# Substitutions in a nanobody against a Sel1 repeat protein

The target, a Sel1 repeat family protein from Alphaproteobacteria: MGERIDTFVNDCQTKAEKGVAESQYDRGLLYSIGKGVPRDYVAAHKWFNLAAMCGMPEARDLRAELAGQMTKEDVAEAVRQARAWLATDLVCPVESGPSPELGLAHF

The starting binder, a nanobody: EVQLVESGGGLVQPGGSLRLSCVGSGRTSRKYSMGWYRQAPGQEPEFLARITPLENIKYADSVKGRFTISRDLAKSTVYLQMDYLKPEDTAVYYCNAIRRRDGAQAWGQGTQVTVSS

Here is the predicted structure of the unmutated complex.
């Protein structure tokens, strides 16, 4: 056995909360299969959505596959939770364009 | 880029067991649908088993009940446990990854499994 699942889950949760897209994707996987956490399709959909927005577009395919196994109400709830999470703070390292602003501030 | 390396092949007696491993680069087994195929000389490749990122699993009827696909999420490794091996299981075994977006496939180099007395 390689890395313990509890360690993997804890590291994944910490990094996902800090906006690391690959960890948000992995968190979505953990919730979708119920490994190390109870299975929760709403949470899985939310975290796949956030991962896609934060630079891991592969998560869109898994989000769509998962949505096909969910009720419309659960999908709507997952979308609400993703939006609520984004509204609290900057949740991923966002490149607003091809360059960082050199000496300039934007509003 | 997807790079796959199989291991665990070898010579085994009928009725024996082997465990094949497929190590992928990066998050390969978490990102892609992963499968096992085999090919004996002069035959078409045969699908054996597949596991998706969401852990939907499919087996070919010819191996159902004898072969088990699994993965280790942390290690990016996919396994094929092969039990009750028969001489007709003799083949080169390949790991493959399918990119869902366009169906593009990556293949390992293969590992030889020989079942012989």
């Amino acid at each position: 056995m390689g890395e313990r699942i509890d360690t993997f889950v804890n590291d994944c949760q910490t990094k996902a909360e800090k906006g690391v897209a690959e960890s948000q994707y992995d968190r979505g996987l953990l919730y979708s299969i119920g490994k190390g956490v109870p299975r929760d399709y709403v949470a899985a959909h939310k975290w796949f959505n956030l991962a896609a927005m934060c630079g891991m577009p592969e998560a869109r395919d898994l989000r769509a596959e998962l949505a096909g196994q969910m009720t419309k109400e659960d999908v709507a709830e997952a979308v609400r939770q993703a939006r609520a999470w984004l509204a609290t703070d900057l949740v991923c390292p966002v490149e607003s364009g091809p360059s960082p602003e050199l000496g300039l501030a934007h509003f | 880029e997807v790079q796959l390396v199989e291991s665990g092949g070898g010579l085994v007696q009928p009725g024996g067991s082997l465990r094949l491993s497929c190590v992928g680069s990066g998050r390969t087994s978490r990102k892609y649908s992963m499968g096992w195929y085999r090919q004996a000389p002069g035959q078409e490749p045969e699908f054996l088993a597949r596991i998706t990122p969401l852990e939907n699993i499919k087996y070919a009827d010819s191996v159902k009940g004898r072969f088990t696909i699994s993965r280790d999420l942390a290690k990016s490794t996919v396994y094929l446990q092969m039990d009750y091996l028969k001489p007709e299981d003799t083949a080169v075994y390949y790991c493959n990854a399918i990119r869902r977006r366009d169906g593009a496939q990556a293949w390992g180099q293969g590992t030889q499994v020989t079942v012989s007395s």

Numbering runs sequentially along each chain, without an antibody scheme. The site is mostly helical, with acidic E22, D26, E58, D61 and E65 alongside hydrophobic Y25, L29, I33, F48, L62 and L66. Initially, the binder's CDR1 loop (R27, R30, K31) and CDR3 loop (R100) form salt bridges, while CDR2 (P53, L54) rests on the hydrophobic surface.

All structures and outcomes here are model predictions, not experimental results. Each variant is compared with the reference, the best design up to that point.

## L54I+R100F

Taken as a pair, L54I+R100F appears in the model to disfavor binding. In CDR2, I54 keeps leucine's contacts with target F48, L62 and E65 and adds S32 and L66. F100 lies against target D61 and L62 but cannot form arginine's salt bridge to E65, and binder K31 loses its bridge to target E58. These losses may outweigh the added packing.

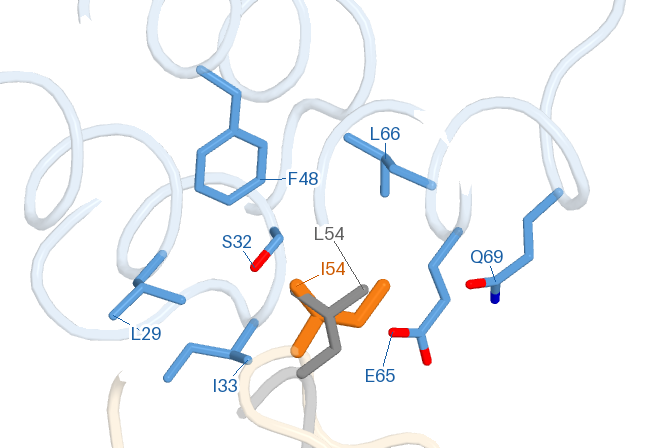
L54I near target S32, F48 and L66, with the old side chain gray, the new one orange and target residues blue. Each close-up shows one of several predicted models, with close polar atoms joined by dashes; the description keeps to bonds found in a majority of the models.

## L54S+R101Q

Against the target, L54S+R101Q is a large predicted regression from the reference. The binder has no reliable placement. Since R101 in CDR3 only grazes target P57 and D61, the likelier cause is small, polar serine leaving the hydrophobic space beside F48 and L62 unfilled.

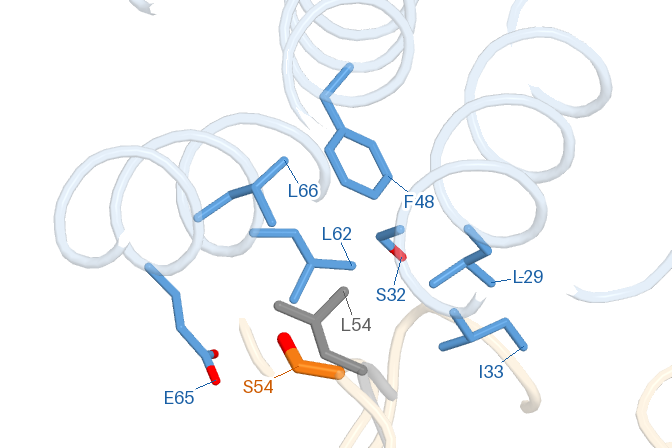
L54S overlaid on the reference pose, near target F48, L62 and E65.

## R30F+L54T+R100H+R101K

Introduced into the binder, R30F+L54T+R100H+R101K gives a severely compromised predicted affinity. The pose is uncertain. Phenylalanine cannot reproduce R30's salt bridge to target D26, threonine offers less hydrophobic surface than L54, and histidine is a short, mostly neutral replacement for R100. Any of these could contribute.

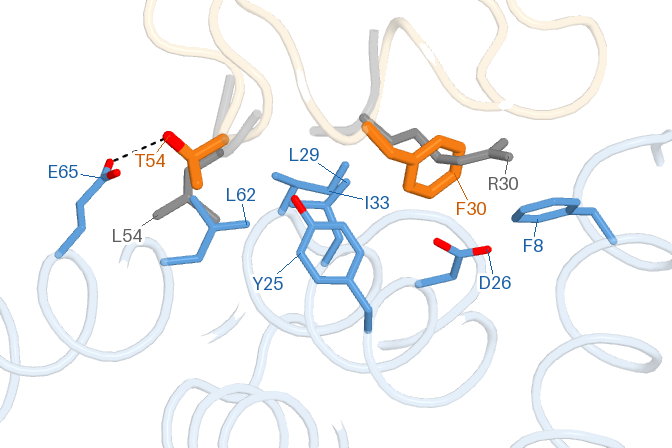
R30F and L54T near target D26, L29 and L62.

## R27F+K31R+P53E+L54S

R27F+K31R+P53E+L54S is a large loss for predicted binding. No convincing complex emerges. K31R preserves charge, but R27F removes a salt-bridge partner of target D26, and both CDR2 substitutions put polar groups where hydrophobic ones met target L62.

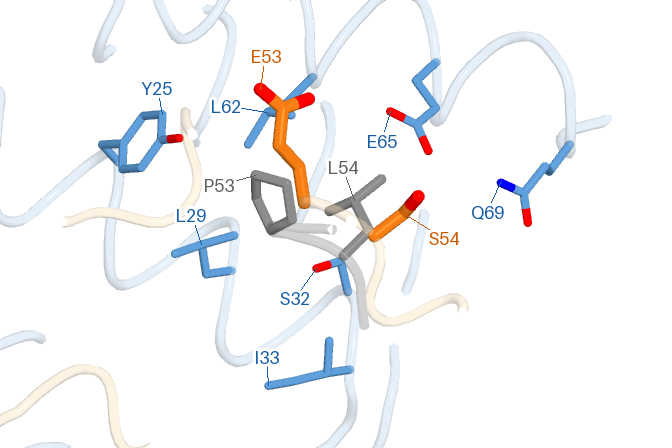
L54S and P53E overlaid on the reference pose, near target L29, L62 and E65.

## R27N+L54S+R100K+R101Y

With R27N+L54S+R100K+R101Y in place, predicted binding falls steeply. Docking is again unresolved. Lysine keeps the charge at position 100, but asparagine removes the one facing target D26. L54S recurs with different partners and the same result, suggesting that position 54 needs hydrophobic bulk.

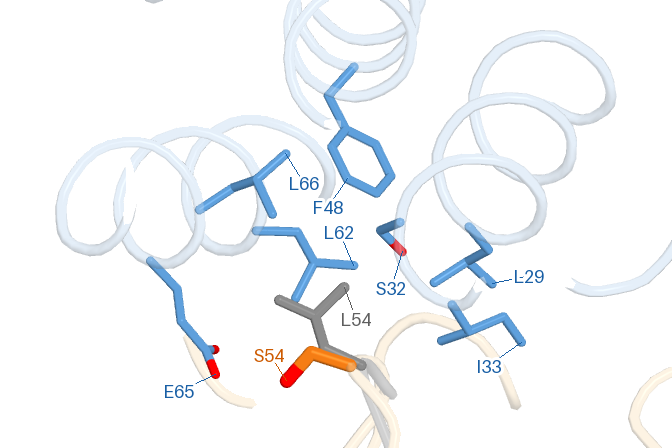
L54S overlaid on the reference pose, near target S32, F48 and L66.

## P53V+E55G

Taken together, P53V+E55G appears to disfavor binding in the model. V53 still touches target L62, but G55 loses glutamate's contact with I33. The binder's N56 hydrogen bond and R100 salt bridge to target E65 also disappear. Removing proline and adding glycine may loosen CDR2.

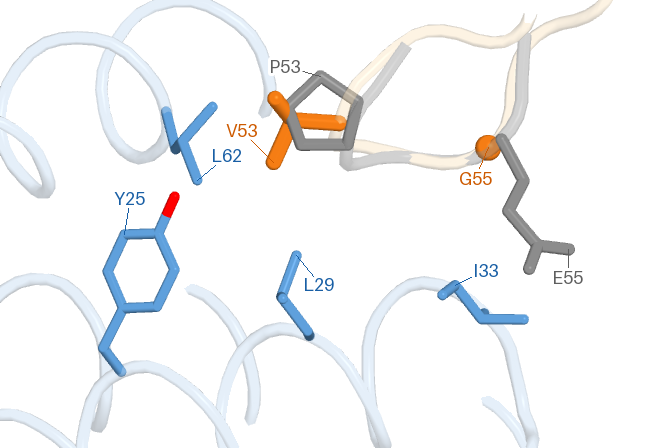
P53V and E55G near target I33 and L62.

## L54I+I98E

Against the target, L54I+I98E is a predicted improvement and becomes the reference. Branched I54 again extends the packing to target S32 and L66. Binder T52 gains a hydrogen bond to target E65 and binder R27 a salt bridge to E22, while K31's bridge to E58 lapses.

The same changes accompany L54I+R100F, so the different outcome presumably lies with the partner substitution. Position 98 in CDR3 has no lasting target contact before or after, so contacts cannot show whether glutamate helps or keeping R100 matters.

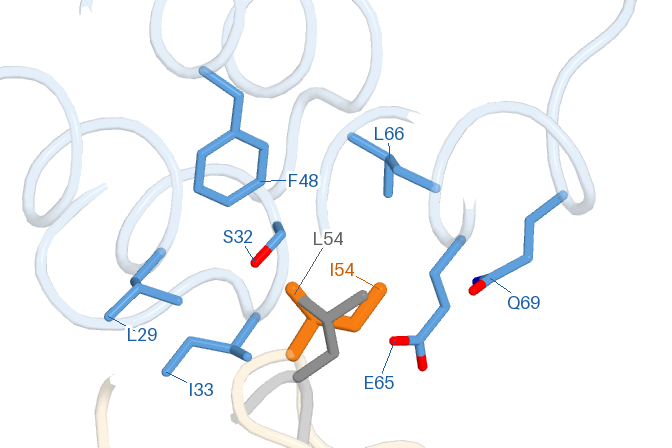
L54I near target S32, F48, E65 and L66.

## R27H+R30L+T52L+R100K

Introduced into the new reference, R27H+R30L+T52L+R100K greatly weakens the predicted affinity. The model cannot settle on a pose. Both CDR1 arginines that pair with target D26 are gone, and leucine lacks the hydroxyl that T52 offers target E65. Losing these polar partners is a plausible cause.

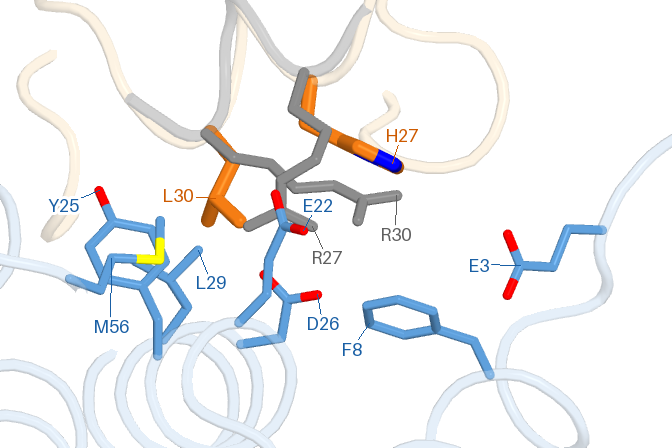
R30L and R27H overlaid on the reference pose, near target E22, Y25 and D26.

## I54W+R101V

I54W+R101V is a major predicted loss for binding. The binder's placement is doubtful. Tryptophan may be too large for the space I54 fills among target S32, F48, L62 and L66. Valine also replaces R101, which in this reference touches target P57 and makes a backbone hydrogen bond with D61.

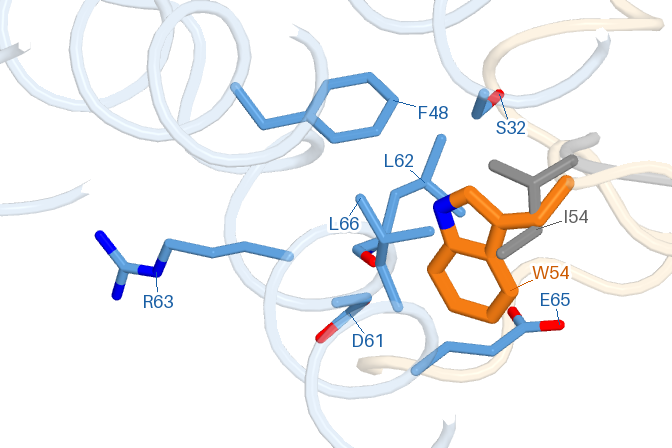
I54W overlaid on the reference pose, near target F48, L62 and L66.

## P53T+E55K+R99Y+R101I

With P53T+E55K+R99Y+R101I in place, predicted binding drops sharply. No dependable pose remains. In CDR2, the proline against target L62 is replaced and the charge beside I33 reversed. CDR3 loses the arginines near target P57, E58 and D61. The effects cannot be separated.

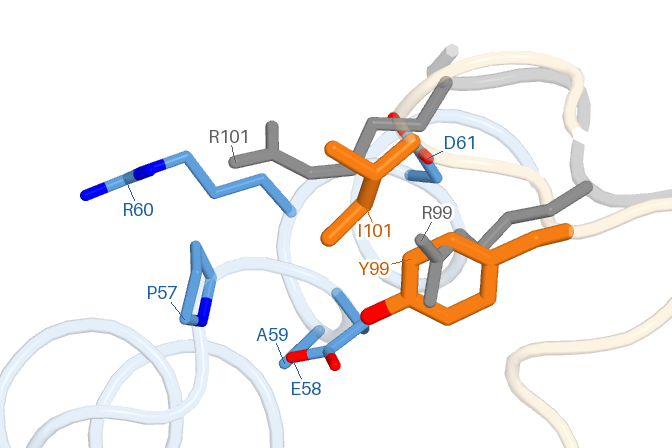
R101I and R99Y overlaid on the reference pose, near target P57, E58 and D61.

## R99E+R101I

Taken as a pair, R99E+R101I appears in the model to favor binding, and it is carried forward. Neither new residue keeps a target contact, but binder R100 now lies against target D61 and L62 and forms a salt bridge with D61. Replacing its neighbors may let it settle there. R101I is evidently tolerable here, which shifts suspicion for the previous result toward its companions.

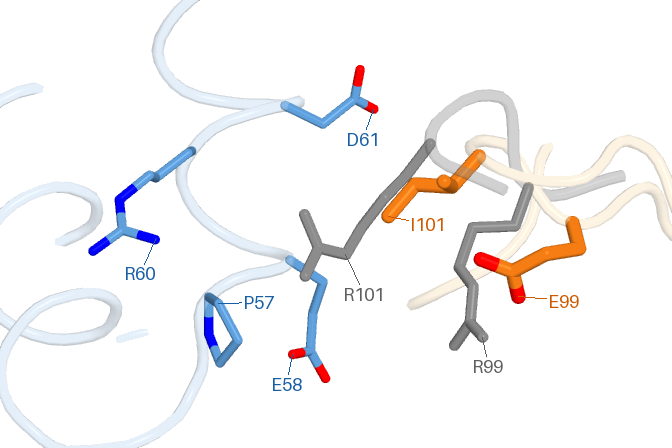
R101I and R99E near target P57, E58 and D61.

## R30K+P53R

Against the target, R30K+P53R is a large predicted step back from the reference. K30 keeps the salt bridge to target D26 but loses contact with F8. R53 still touches target L62, adding a salt bridge to D61 and a hydrogen bond to the E58 backbone. However, binder T52 loses target E65, and I54 loses L66. The new polar contacts may come at the expense of CDR2's fit.

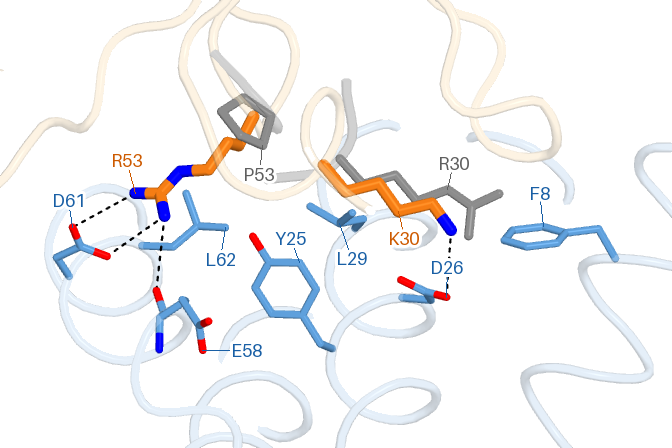
R30K and P53R near target D26, E58, D61 and L62.

## R30K+I54P+E55Y+N56T

Introduced into the binder, R30K+I54P+E55Y+N56T leaves the predicted affinity badly compromised. The complex is poorly defined. Proline constrains the backbone and probably cannot fill I54's space, while threonine may not reproduce N56's hydrogen bonds to target E65 and Q69. Tyrosine also adds bulk beside target I33.

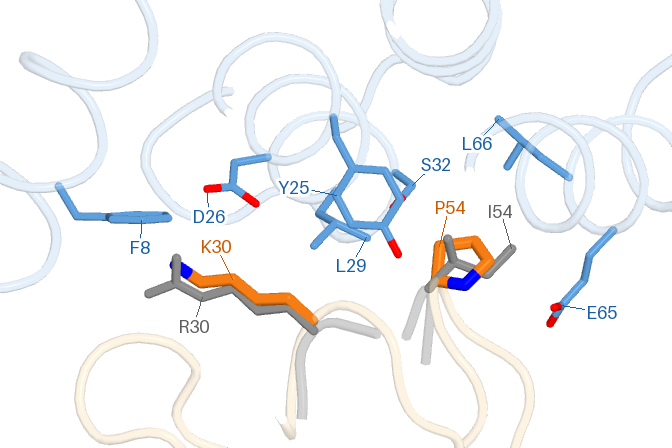
I54P and R30K overlaid on the reference pose, near target D26, S32 and L66.

## R30Y+I54P+N56Y+R100N

R30Y+I54P+N56Y+R100N is a heavy loss for predicted binding. The model finds no trustworthy arrangement. Besides altering CDR2's packing and hydrogen-bonding residues, the variant removes R30's charge opposite target D26 and R100's opposite D61 and E65, probably leaving too little to anchor it.

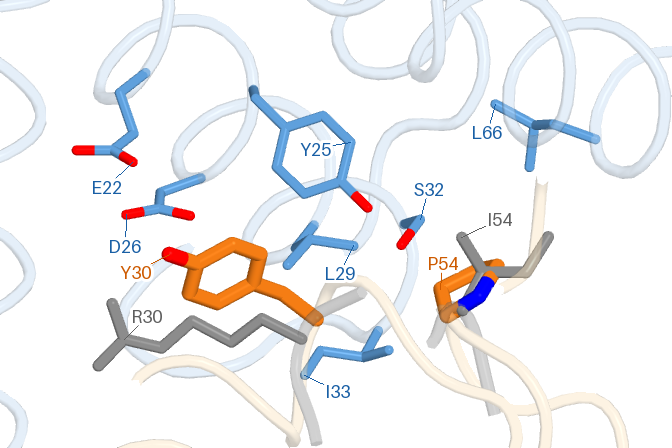
I54P and R30Y overlaid on the reference pose, near target D26, L29 and L66.

## K31F+Y32R+E99R+R100F

With K31F+Y32R+E99R+R100F in place, predicted binding rises, and this variant becomes the reference. The pose shifts. In CDR1, R32 touches target D61 and forms a salt bridge with E65, where tyrosine had no regular contact. F100 gives up arginine's bridges and lies across target E58, D61 and L62. F31 and the restored R99 make no persistent contacts, and the backbone hydrogen bond with target Y25 passes from binder R30 to S29.

R32 seems to take over R100's electrostatic role. That could explain why F100 is accommodated here, unlike in L54I+R100F, although no substitution is isolated.

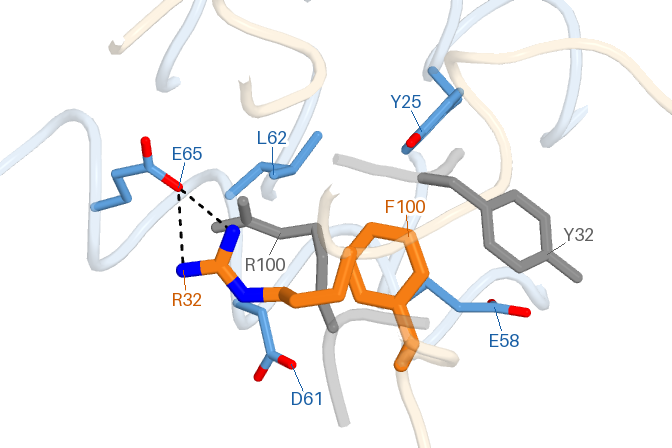
R100F and Y32R near target E58, D61, L62 and E65.

## N56S+F100Y

Taken together, N56S+F100Y appears to disfavor binding strongly in the model. The shorter S56 keeps a hydrogen bond to target E65 but no longer reaches Q69. Y100, with its added hydroxyl, loses contact with target L62, and binder R32 loses its bridge to E65. These modest chemical changes seem to disturb a closely linked set of contacts.

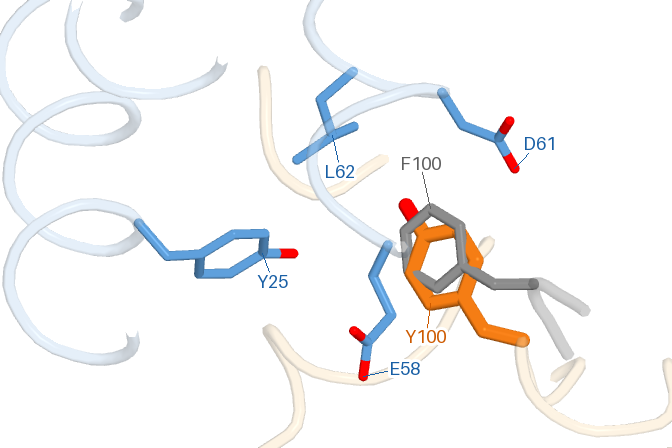
F100Y near target E58, D61 and L62.

## R27T+R30L+E55R+F100T

Against the target, R27T+R30L+E55R+F100T is a severe predicted regression. Its orientation is undetermined. The variant removes both arginines paired with target D26, reverses the charge beside I33 and takes away the ring covering L62, so several losses probably combine.

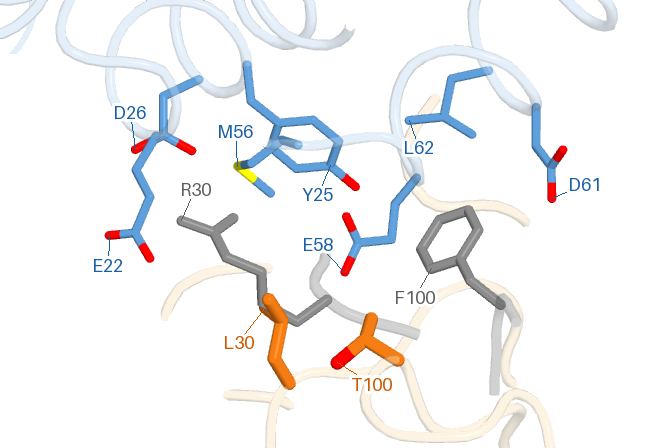
R30L and F100T overlaid on the reference pose, near target D26, D61 and L62.

## What the target wants from a binder

The best design overall is: EVQLVESGGGLVQPGGSLRLSCVGSGRTSRFRSMGWYRQAPGQEPEFLARITPIENIKYADSVKGRFTISRDLAKSTVYLQMDYLKPEDTAVYYCNAERFIDGAQAWGQGTQVTVSS

It carries K31F+Y32R+L54I+I98E+R100F+R101I, with position 99 back at arginine. It is predicted to bind far better than the starting design, with a confidently modelled interface.

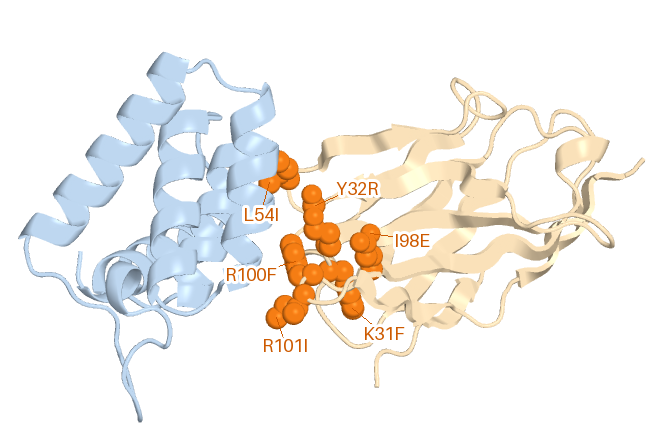
The final complex, with the target pale blue, the binder pale orange and side chains that differ from the start as orange spheres.

The predictions favor a hydrophobic center with polar partners for the surrounding acids. Binder position 54 suits a medium-sized aliphatic side chain, here isoleucine, against target S32, F48, L62 and L66. Binder P53 and F100 cover target L62, while E55 and framework L73 rest on I33.

Arginines at binder positions 27 and 30 pair with target D26. Target E65 takes a salt bridge from binder R32 and hydrogen bonds from T52 and N56, the latter also reaching Q69. Phenylalanine at 100 is favored only in a design that also has R32. Binder positions 31, 98, 99 and 101 end with no lasting target contact.

The predictions argue against polar residues, proline or tryptophan at 54, against removing the arginines facing D26, and against replacing P53, E55 or N56. Because substitutions always come in groups here, these preferences remain inferences. Extra positive charge is not automatically favored on this acidic surface: it appears useful where CDR2 keeps its fit.